Designing a nanobody against an ESAT-6-like protein

A glutamine sits at the heart of this site, on a helical face of an ESAT-6-like protein from Crossiella, and all three CDR loops of the starting nanobody reach it. Every structure and binding change here is a computational prediction, not a measurement.

The target sequence is: MSGQIHGAVSGIAQTGTAATNIAQSIDGHRQRATAQADALSGAWEGQAKVSFDQAFDNWVTGVQRVVASLTELGENVTFASRTYEQQDQDSASGFAGLTSH

The starting nanobody, numbered sequentially rather than by an antibody scheme, is: EVQLLESGGGLVQPGGSLRLSCAASGRTSYISSMGWFRQAPGKGREFVATIAILLDSTYYGDSVKGRFTISRDNSKNTAYLQMNSLRAEDTAVYYCAASTIVGKVLTPESDYDYWGQGTQVTVSS

Backbone model:
């Protein structure tokens, strides 16, 4: 019984860590794309540049929101696994903050 | 493309309090974190605190934890550093800094792309 519970809790914690690692990888790719876009932006002028910069800014903020959400998901999953494991040991009442914090 | 302007520095007695402000202007939609560093005379720049705007999470340097609080006002693109229980060793130029990085804790200077000019804080009797 306890071995199955610990195995499931460990798997949940690993999923949380994977989510935060993926979030960091995505932001790394975003940072590289930003560097390339900055180099390109310096090479041209006019309305096409303005339109590109606006679209790229929108893309950047969208990626940042995805990274933030995935980071928060990973941390919430990791926190839940620790809370669940503690409850098994202490008979404490249920999870707090899974849907809010 | 982002300008940071610090304010609120000054002279205060040991045990006193100060609140620093940092207003960001320009292309601020990218700013995902704001933080504070300080540089005492003859020393390198030291991390003080950071707030991750999208995650609304905070991190503090060990020397200020429990005494300083970082916060923000999104409607004004402004970060604040409330400094309580000030000590002589808190005397420094305090710099506001901003970053576009998301998903990790930003303590090294190299993670921050934008910097203010600094505001002097002096703790002396």
């Amino acid at each position: 019984m306890s071995g199955q519970i610990h195995g499931a809790v460990s798997g949940i914690a690993q999923t949380g860590t994977a989510a935060t690692n993926i979030a960091q990888s995505i932001d790394g790719h975003r940072q590289r794309a930003t560097a390339q876009a900055d180099a390109l932006s310096g090479a041209w002028e006019g309305q096409a540049k303005v339109s590109f910069d606006q679209a790229f800014d929108n893309w950047v903020t969208g990626v940042q929101r995805v990274v933030a959400s995935l980071t928060e998901l990973g941390e919430n999953v990791t926190f839940a696994s620790r809370t669940y494991e503690q409850q098994d040991q202490d008979s404490a009442s249920g999870f707090a903050g899974l849907t809010s914090h | 493309e982002v300008q940071l302007l610090e304010s609120g520095g000054g002279l205060v007695q040991p045990g006193g309090s100060l609140r620093l402000s940092c207003a960001a202007s320009g292309r601020t939609s990218y700013i995902s974190s704001m933080g504070w560093f300080r540089q005492a005379p003859g020393k390198g720049r030291e991390f003080v605190a950071t707030i991750a705007i999208l995650l609304d999470s905070t991190y503090y340097g060990d020397s200020v934890k429990g005494r300083f609080t970082i916060s923000r006002d999104n409607s004004k693109n402004t970060a604040y550093l409330q400094m309580n229980s000030l000590r002589a060793e808190d005397t420094a130029v305090y710099y506001c800094a901003a970053s576009t990085i998301v998903g990790k804790v930003l303590t090294p200077e190299s993670d921050y792309d934008y910097w203010g000019q600094g505001t002097q804080v002096t703790v002396s009797s």

That glutamine is target Gln64. In the binder's CDR1, Arg27 forms a salt bridge with target Asp57, with Tyr30 close by. In CDR2, Leu54 and Leu55 rest on target Gln64 and Ala68. In CDR3, Thr100 hydrogen-bonds to target Arg30 and Gln64, while Val102 nestles against target Gln64, Val67 and Ala68. All mutations are in the binder.

The first candidate, Tyr30Arg, increases predicted affinity. The tyrosine lies against target Asp57 and Val60. Arginine keeps its backbone hydrogen bond to Gln64 and forms salt bridges with Asp38 and Asp57, while binder Arg27 also picks up Asp38. A positive charge seems to suit this acidic patch better than an aromatic ring. This becomes the current lead.

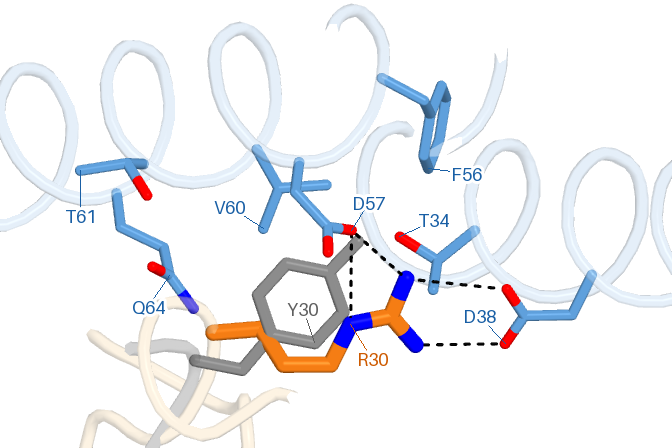
Tyr30Arg, with the old side chain gray, the new one orange and target residues, including Asp38, Asp57 and Gln64, blue. In every panel, a dashed line is a polar contact in that particular model; some don't hold up in repeat predictions, and the text doesn't count them.

Ile101Thr, in CDR3, is predicted to improve binding. Isoleucine only leans on target Gln31, whereas threonine hydrogen-bonds to it, plausibly a better use of a polar neighbour. Elsewhere, binder Leu55 gains target Thr71, Val102 settles against target Asp27, and Lys104 forms a salt bridge with target Glu75. The mutation carries forward.

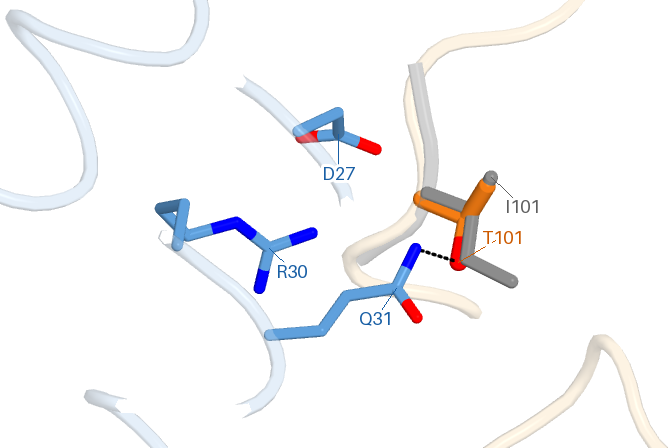
Ile101Thr beside target Asp27, Arg30 and Gln31.

Leu54Asp with Leu55Val underperforms badly in silico. Between them, the leucines cover target Gln64, Ala68, Thr71 and Glu72. Neither replacement holds a lasting contact, and the bridge from binder Lys104 to Glu75 disappears. Shorter side chains probably cannot reach the helix, though the blame cannot be divided.

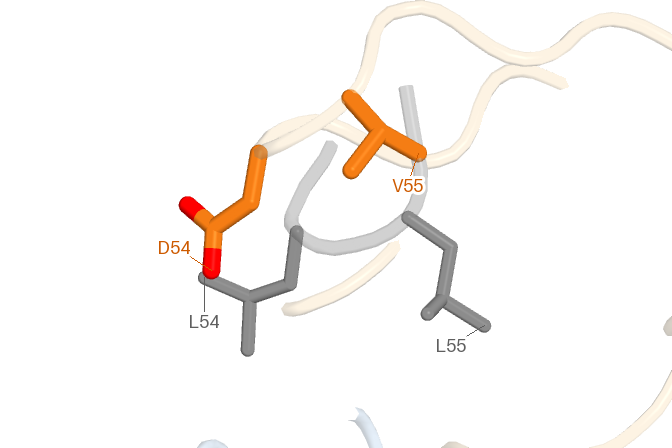
Leu54Asp and Leu55Val, with the old binder overlaid on the new pose and no target residue near enough to draw.

For Arg30Tyr, the predicted effect is strongly negative. Restoring tyrosine removes the charge that pairs with target Asp38 and Asp57, and the model cannot place the binder with confidence. The starting design accommodates this same tyrosine, so the lost bridges may not be the whole explanation.

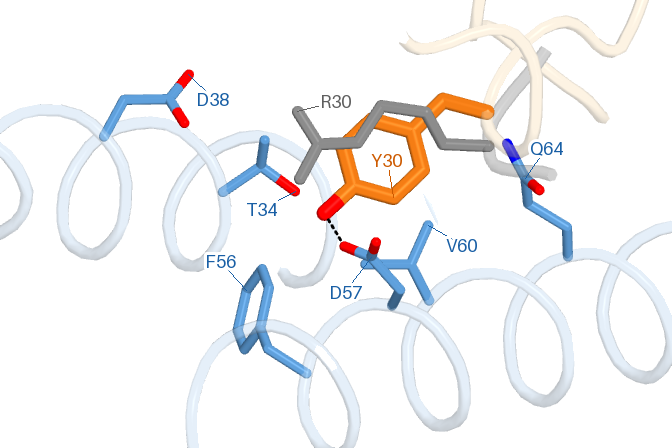
Arg30Tyr near target Asp38, Asp57 and Val60.

Gly103Gln, in CDR3, sharply decreases predicted affinity. Neither residue makes a persistent contact with the target. Binder Val102 loses its packing on target Asp27, but Lys104 gains packing on target Glu75, and binder Glu1 no longer sits by the like-charged Asp38. These mixed shifts do not explain the drop.

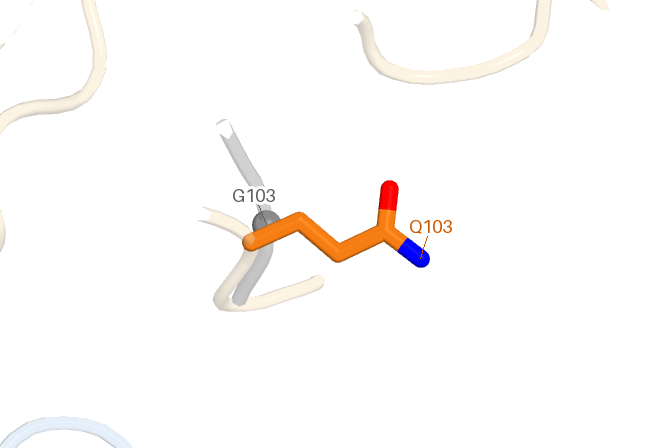
Gly103Gln, with no target residue near enough to draw.

Arg30Tyr together with Thr100Glu is predicted to impair binding severely, and the resulting pose is unreliable. The pair removes the CDR1 arginine's bridges and the threonine hydroxyl beside target Arg30. Since Arg30Tyr alone already fares very poorly, we learn little about the glutamate.

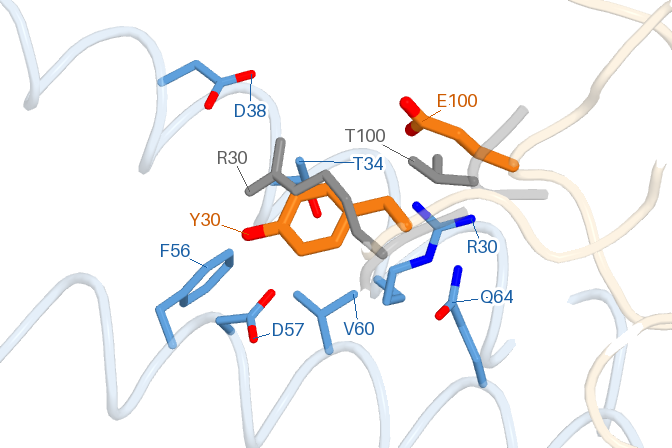
Arg30Tyr and Thr100Glu among target Arg30, Asp38, Asp57 and Gln64.

With Arg30Lys and Leu55Met, predicted affinity falls steeply and no dependable pose emerges. Both changes look conservative. However, lysine lacks the broad guanidinium group that spans target Asp38 and Asp57, and methionine is more flexible than the leucine on Ala68, Thr71 and Glu72. Either could be responsible.

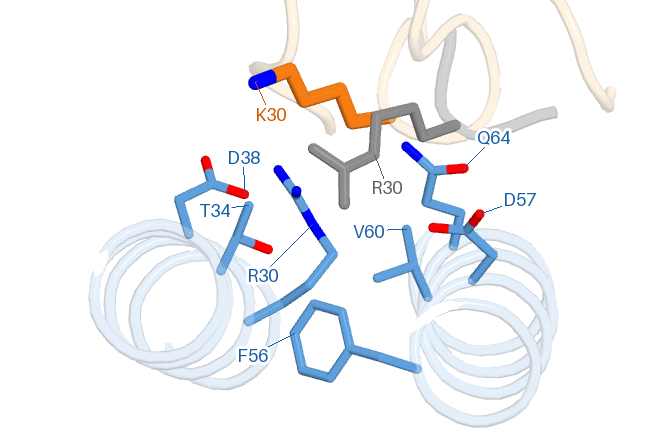
Arg30Lys near target Asp38, Asp57 and Gln64.

Ser32Leu plus Val102Thr heavily underperforms the current lead in silico, with an uncertain placement on the target. Ser32, in CDR1, only grazes target Gln64, and leucine might crowd it. Threonine keeps valine's shape but brings a hydroxyl to the nonpolar surface of target Val67 and Ala68. Neither change is tested alone.

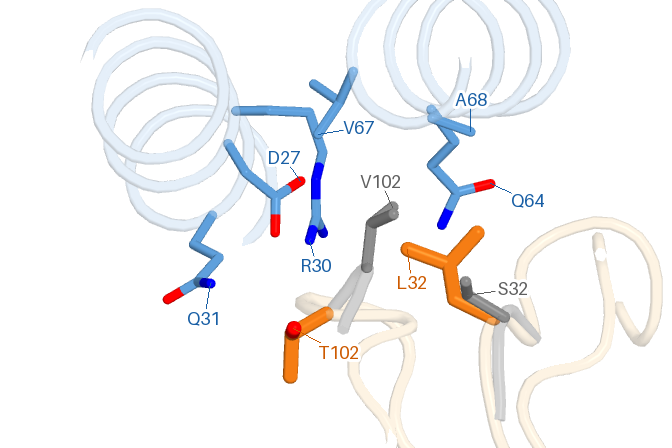
Ser32Leu and Val102Thr, overlaid on the earlier design's pose, near target Gln64, Val67 and Ala68.

The predicted effect of Ser32Leu with Thr101Gln is strongly negative, and the model again settles on no trustworthy pose. The longer glutamine may not reproduce threonine's hydrogen bond to target Gln31. Ser32Leu is common to this candidate and the previous one, which makes it a suspect without proving the case.

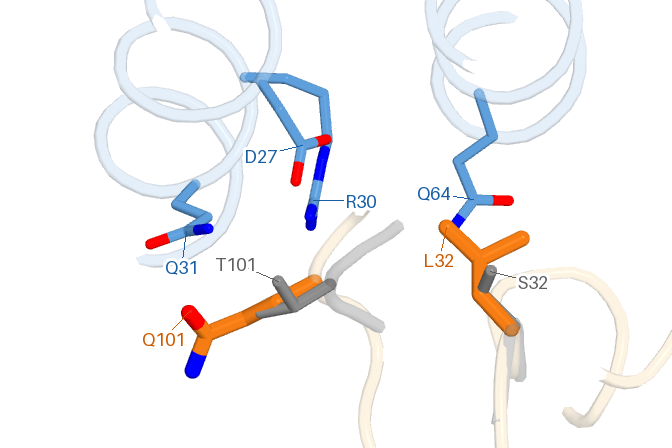
Ser32Leu and Thr101Gln, overlaid on the earlier design's pose, near target Gln31 and Gln64.

Arg30Asn with Val102Ser greatly decreases predicted affinity and leaves the binding geometry unresolved. Asparagine has no charge to offer target Asp38 and Asp57, and serine lacks the methyl groups that meet Val67 and Ala68. Both ends of the interface probably suffer.

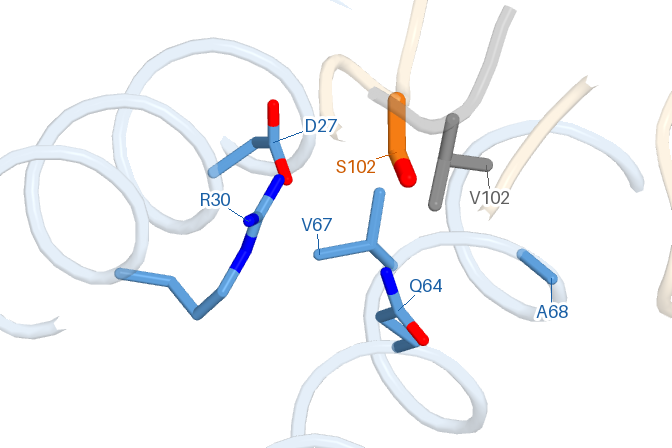
Val102Ser near target Asp27, Gln64, Val67 and Ala68.

Leu54Ser is predicted to impair binding. Leucine lies across target Gln64 and Ala68, while serine merely brushes Ala68. This single mutation suggests that the leucine's nonpolar bulk is useful.

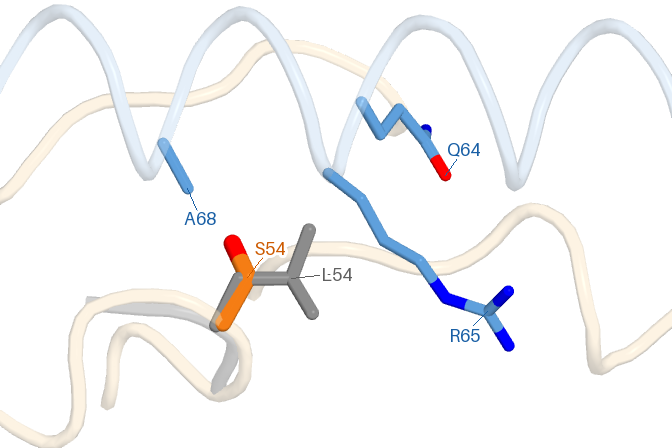
Leu54Ser beside target Gln64, Arg65 and Ala68.

Lys104Arg with Pro108Ser, both in CDR3, outperforms the current lead in silico. Arginine keeps the salt bridge that lysine makes to target Glu75, and position 108 has no stable target contact before or after. Better pairing with the carboxylate or a more relaxed loop could help, but the contacts do not account for the gain. Both mutations carry forward.

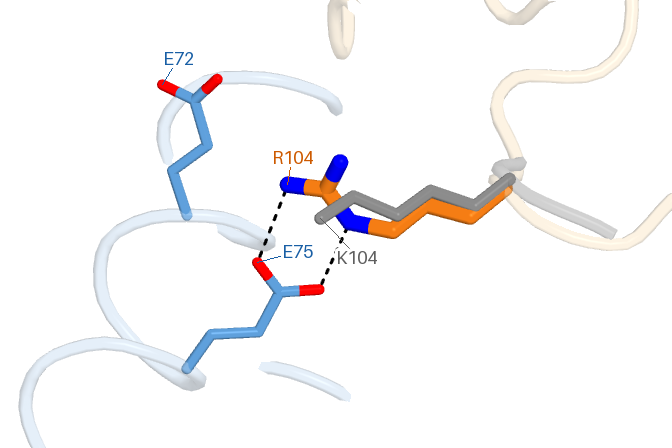
Lys104Arg near target Glu72 and Glu75.

Arg30His with Leu54Val brings a large decrease in predicted affinity. Histidine packs against target Thr34 and Val60 and hydrogen-bonds to Asp57, but arginine's salt bridges are gone. Valine still meets Gln64 and adds Ala68. Binder Ser32 gains a hydrogen bond to Gln64, while Thr100 loses its backbone bond there and its side-chain bond to target Arg30. Lost charge is a likely contributor, though the valine may share the blame.

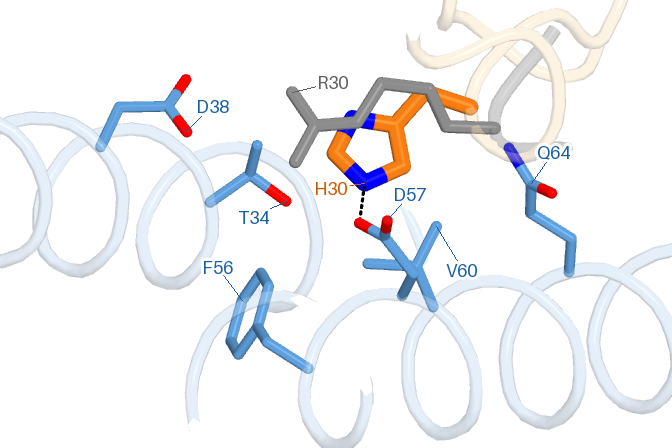
Arg30His near target Thr34, Asp38, Asp57 and Val60.

Ser32Asp with Thr101Asn leaves predicted affinity essentially unchanged. Aspartate, like serine, only skims target Gln64. Asparagine trades the hydrogen bond to Gln31 for one to target Arg30, while still resting on Gln31. Binder Leu54 gains target Arg65, and Val102 loses its packing on target Asp27. The exchanges appear to balance, and the current lead stays.

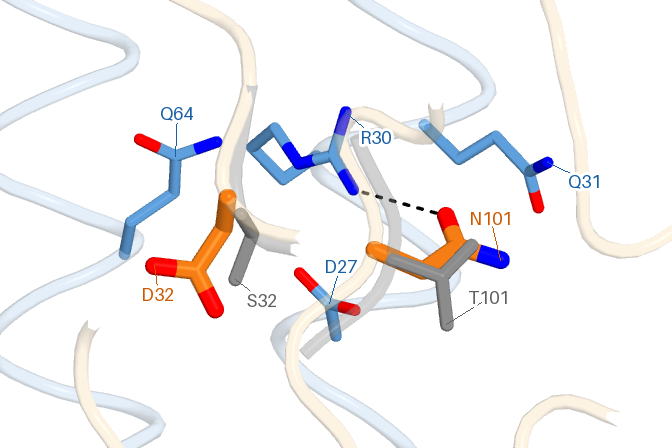
Ser32Asp and Thr101Asn near target Arg30, Gln31 and Gln64.

For Leu55Lys with Thr101Asn, the predicted effect is negative. Lysine gives up leucine's packing on target Ala68, Thr71 and Glu72 and hardly reaches Glu72 or Glu75, despite their opposite charge. Asparagine again bonds to target Arg30 instead of Gln31. Binder Arg104 leaves Glu75 for target Gln24, which the Val102 backbone also engages, and Leu54 slips off Gln64. Because Thr101Asn is tolerated in the previous pairing, the lysine is the likelier cause.

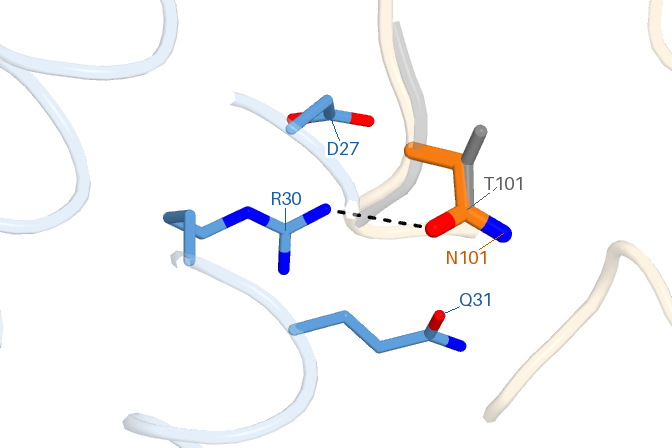
Thr101Asn beside target Asp27, Arg30 and Gln31.

Gly103Gln, now on the lead carrying Arg104 and Ser108, performs about the same in silico and is not kept. As before, neither glycine nor glutamine holds onto the target. The earlier penalty may depend on the surrounding loop, but the contacts do not reveal why.

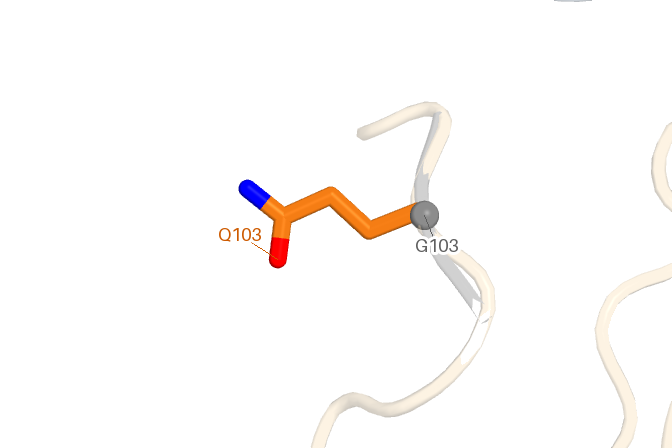
Gly103Gln in the loop carrying Arg104, with no target residue near enough to draw.

The best design overall combines Tyr30Arg, Ile101Thr, Lys104Arg and Pro108Ser. It far outperforms the starting nanobody in silico, and its interface is predicted with confidence.

Its sequence is: EVQLLESGGGLVQPGGSLRLSCAASGRTSRISSMGWFRQAPGKGREFVATIAILLDSTYYGDSVKGRFTISRDNSKNTAYLQMNSLRAEDTAVYYCAASTTVGRVLTSESDYDYWGQGTQVTVSS

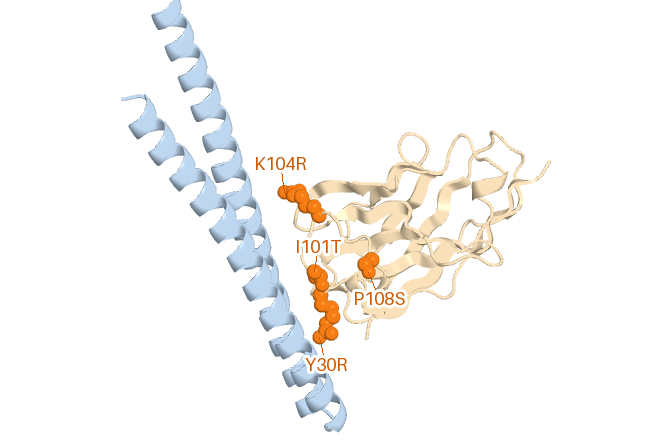
The final complex, with the target pale blue, the binder pale orange and side chains that differ from the start as orange spheres.

For this target, the predictions favor positive charge at both ends of the interface. Binder Arg30 bridges to target Asp38 and Asp57, supported by Arg27, which also reaches Asp53. At the other end, Arg104 pairs with target Glu75, although its benefit is never separated from that of Ser108. Between them, the model prefers nonpolar packing from Leu54, Leu55 and Val102 along the target helix from Gln64 to Glu72, and small hydrogen-bonding side chains, Thr100 and Thr101, facing target Arg30 and Gln31.

The predictions argue most clearly against replacing binder Arg30 or trading Leu54 for a small polar residue. Changes at Leu55, polar residues at 102 and leucine at 32 also look unfavorable, though that evidence comes only from paired mutations. Glutamine at 103 offers no predicted gain and, depending on its neighbours, can be costly.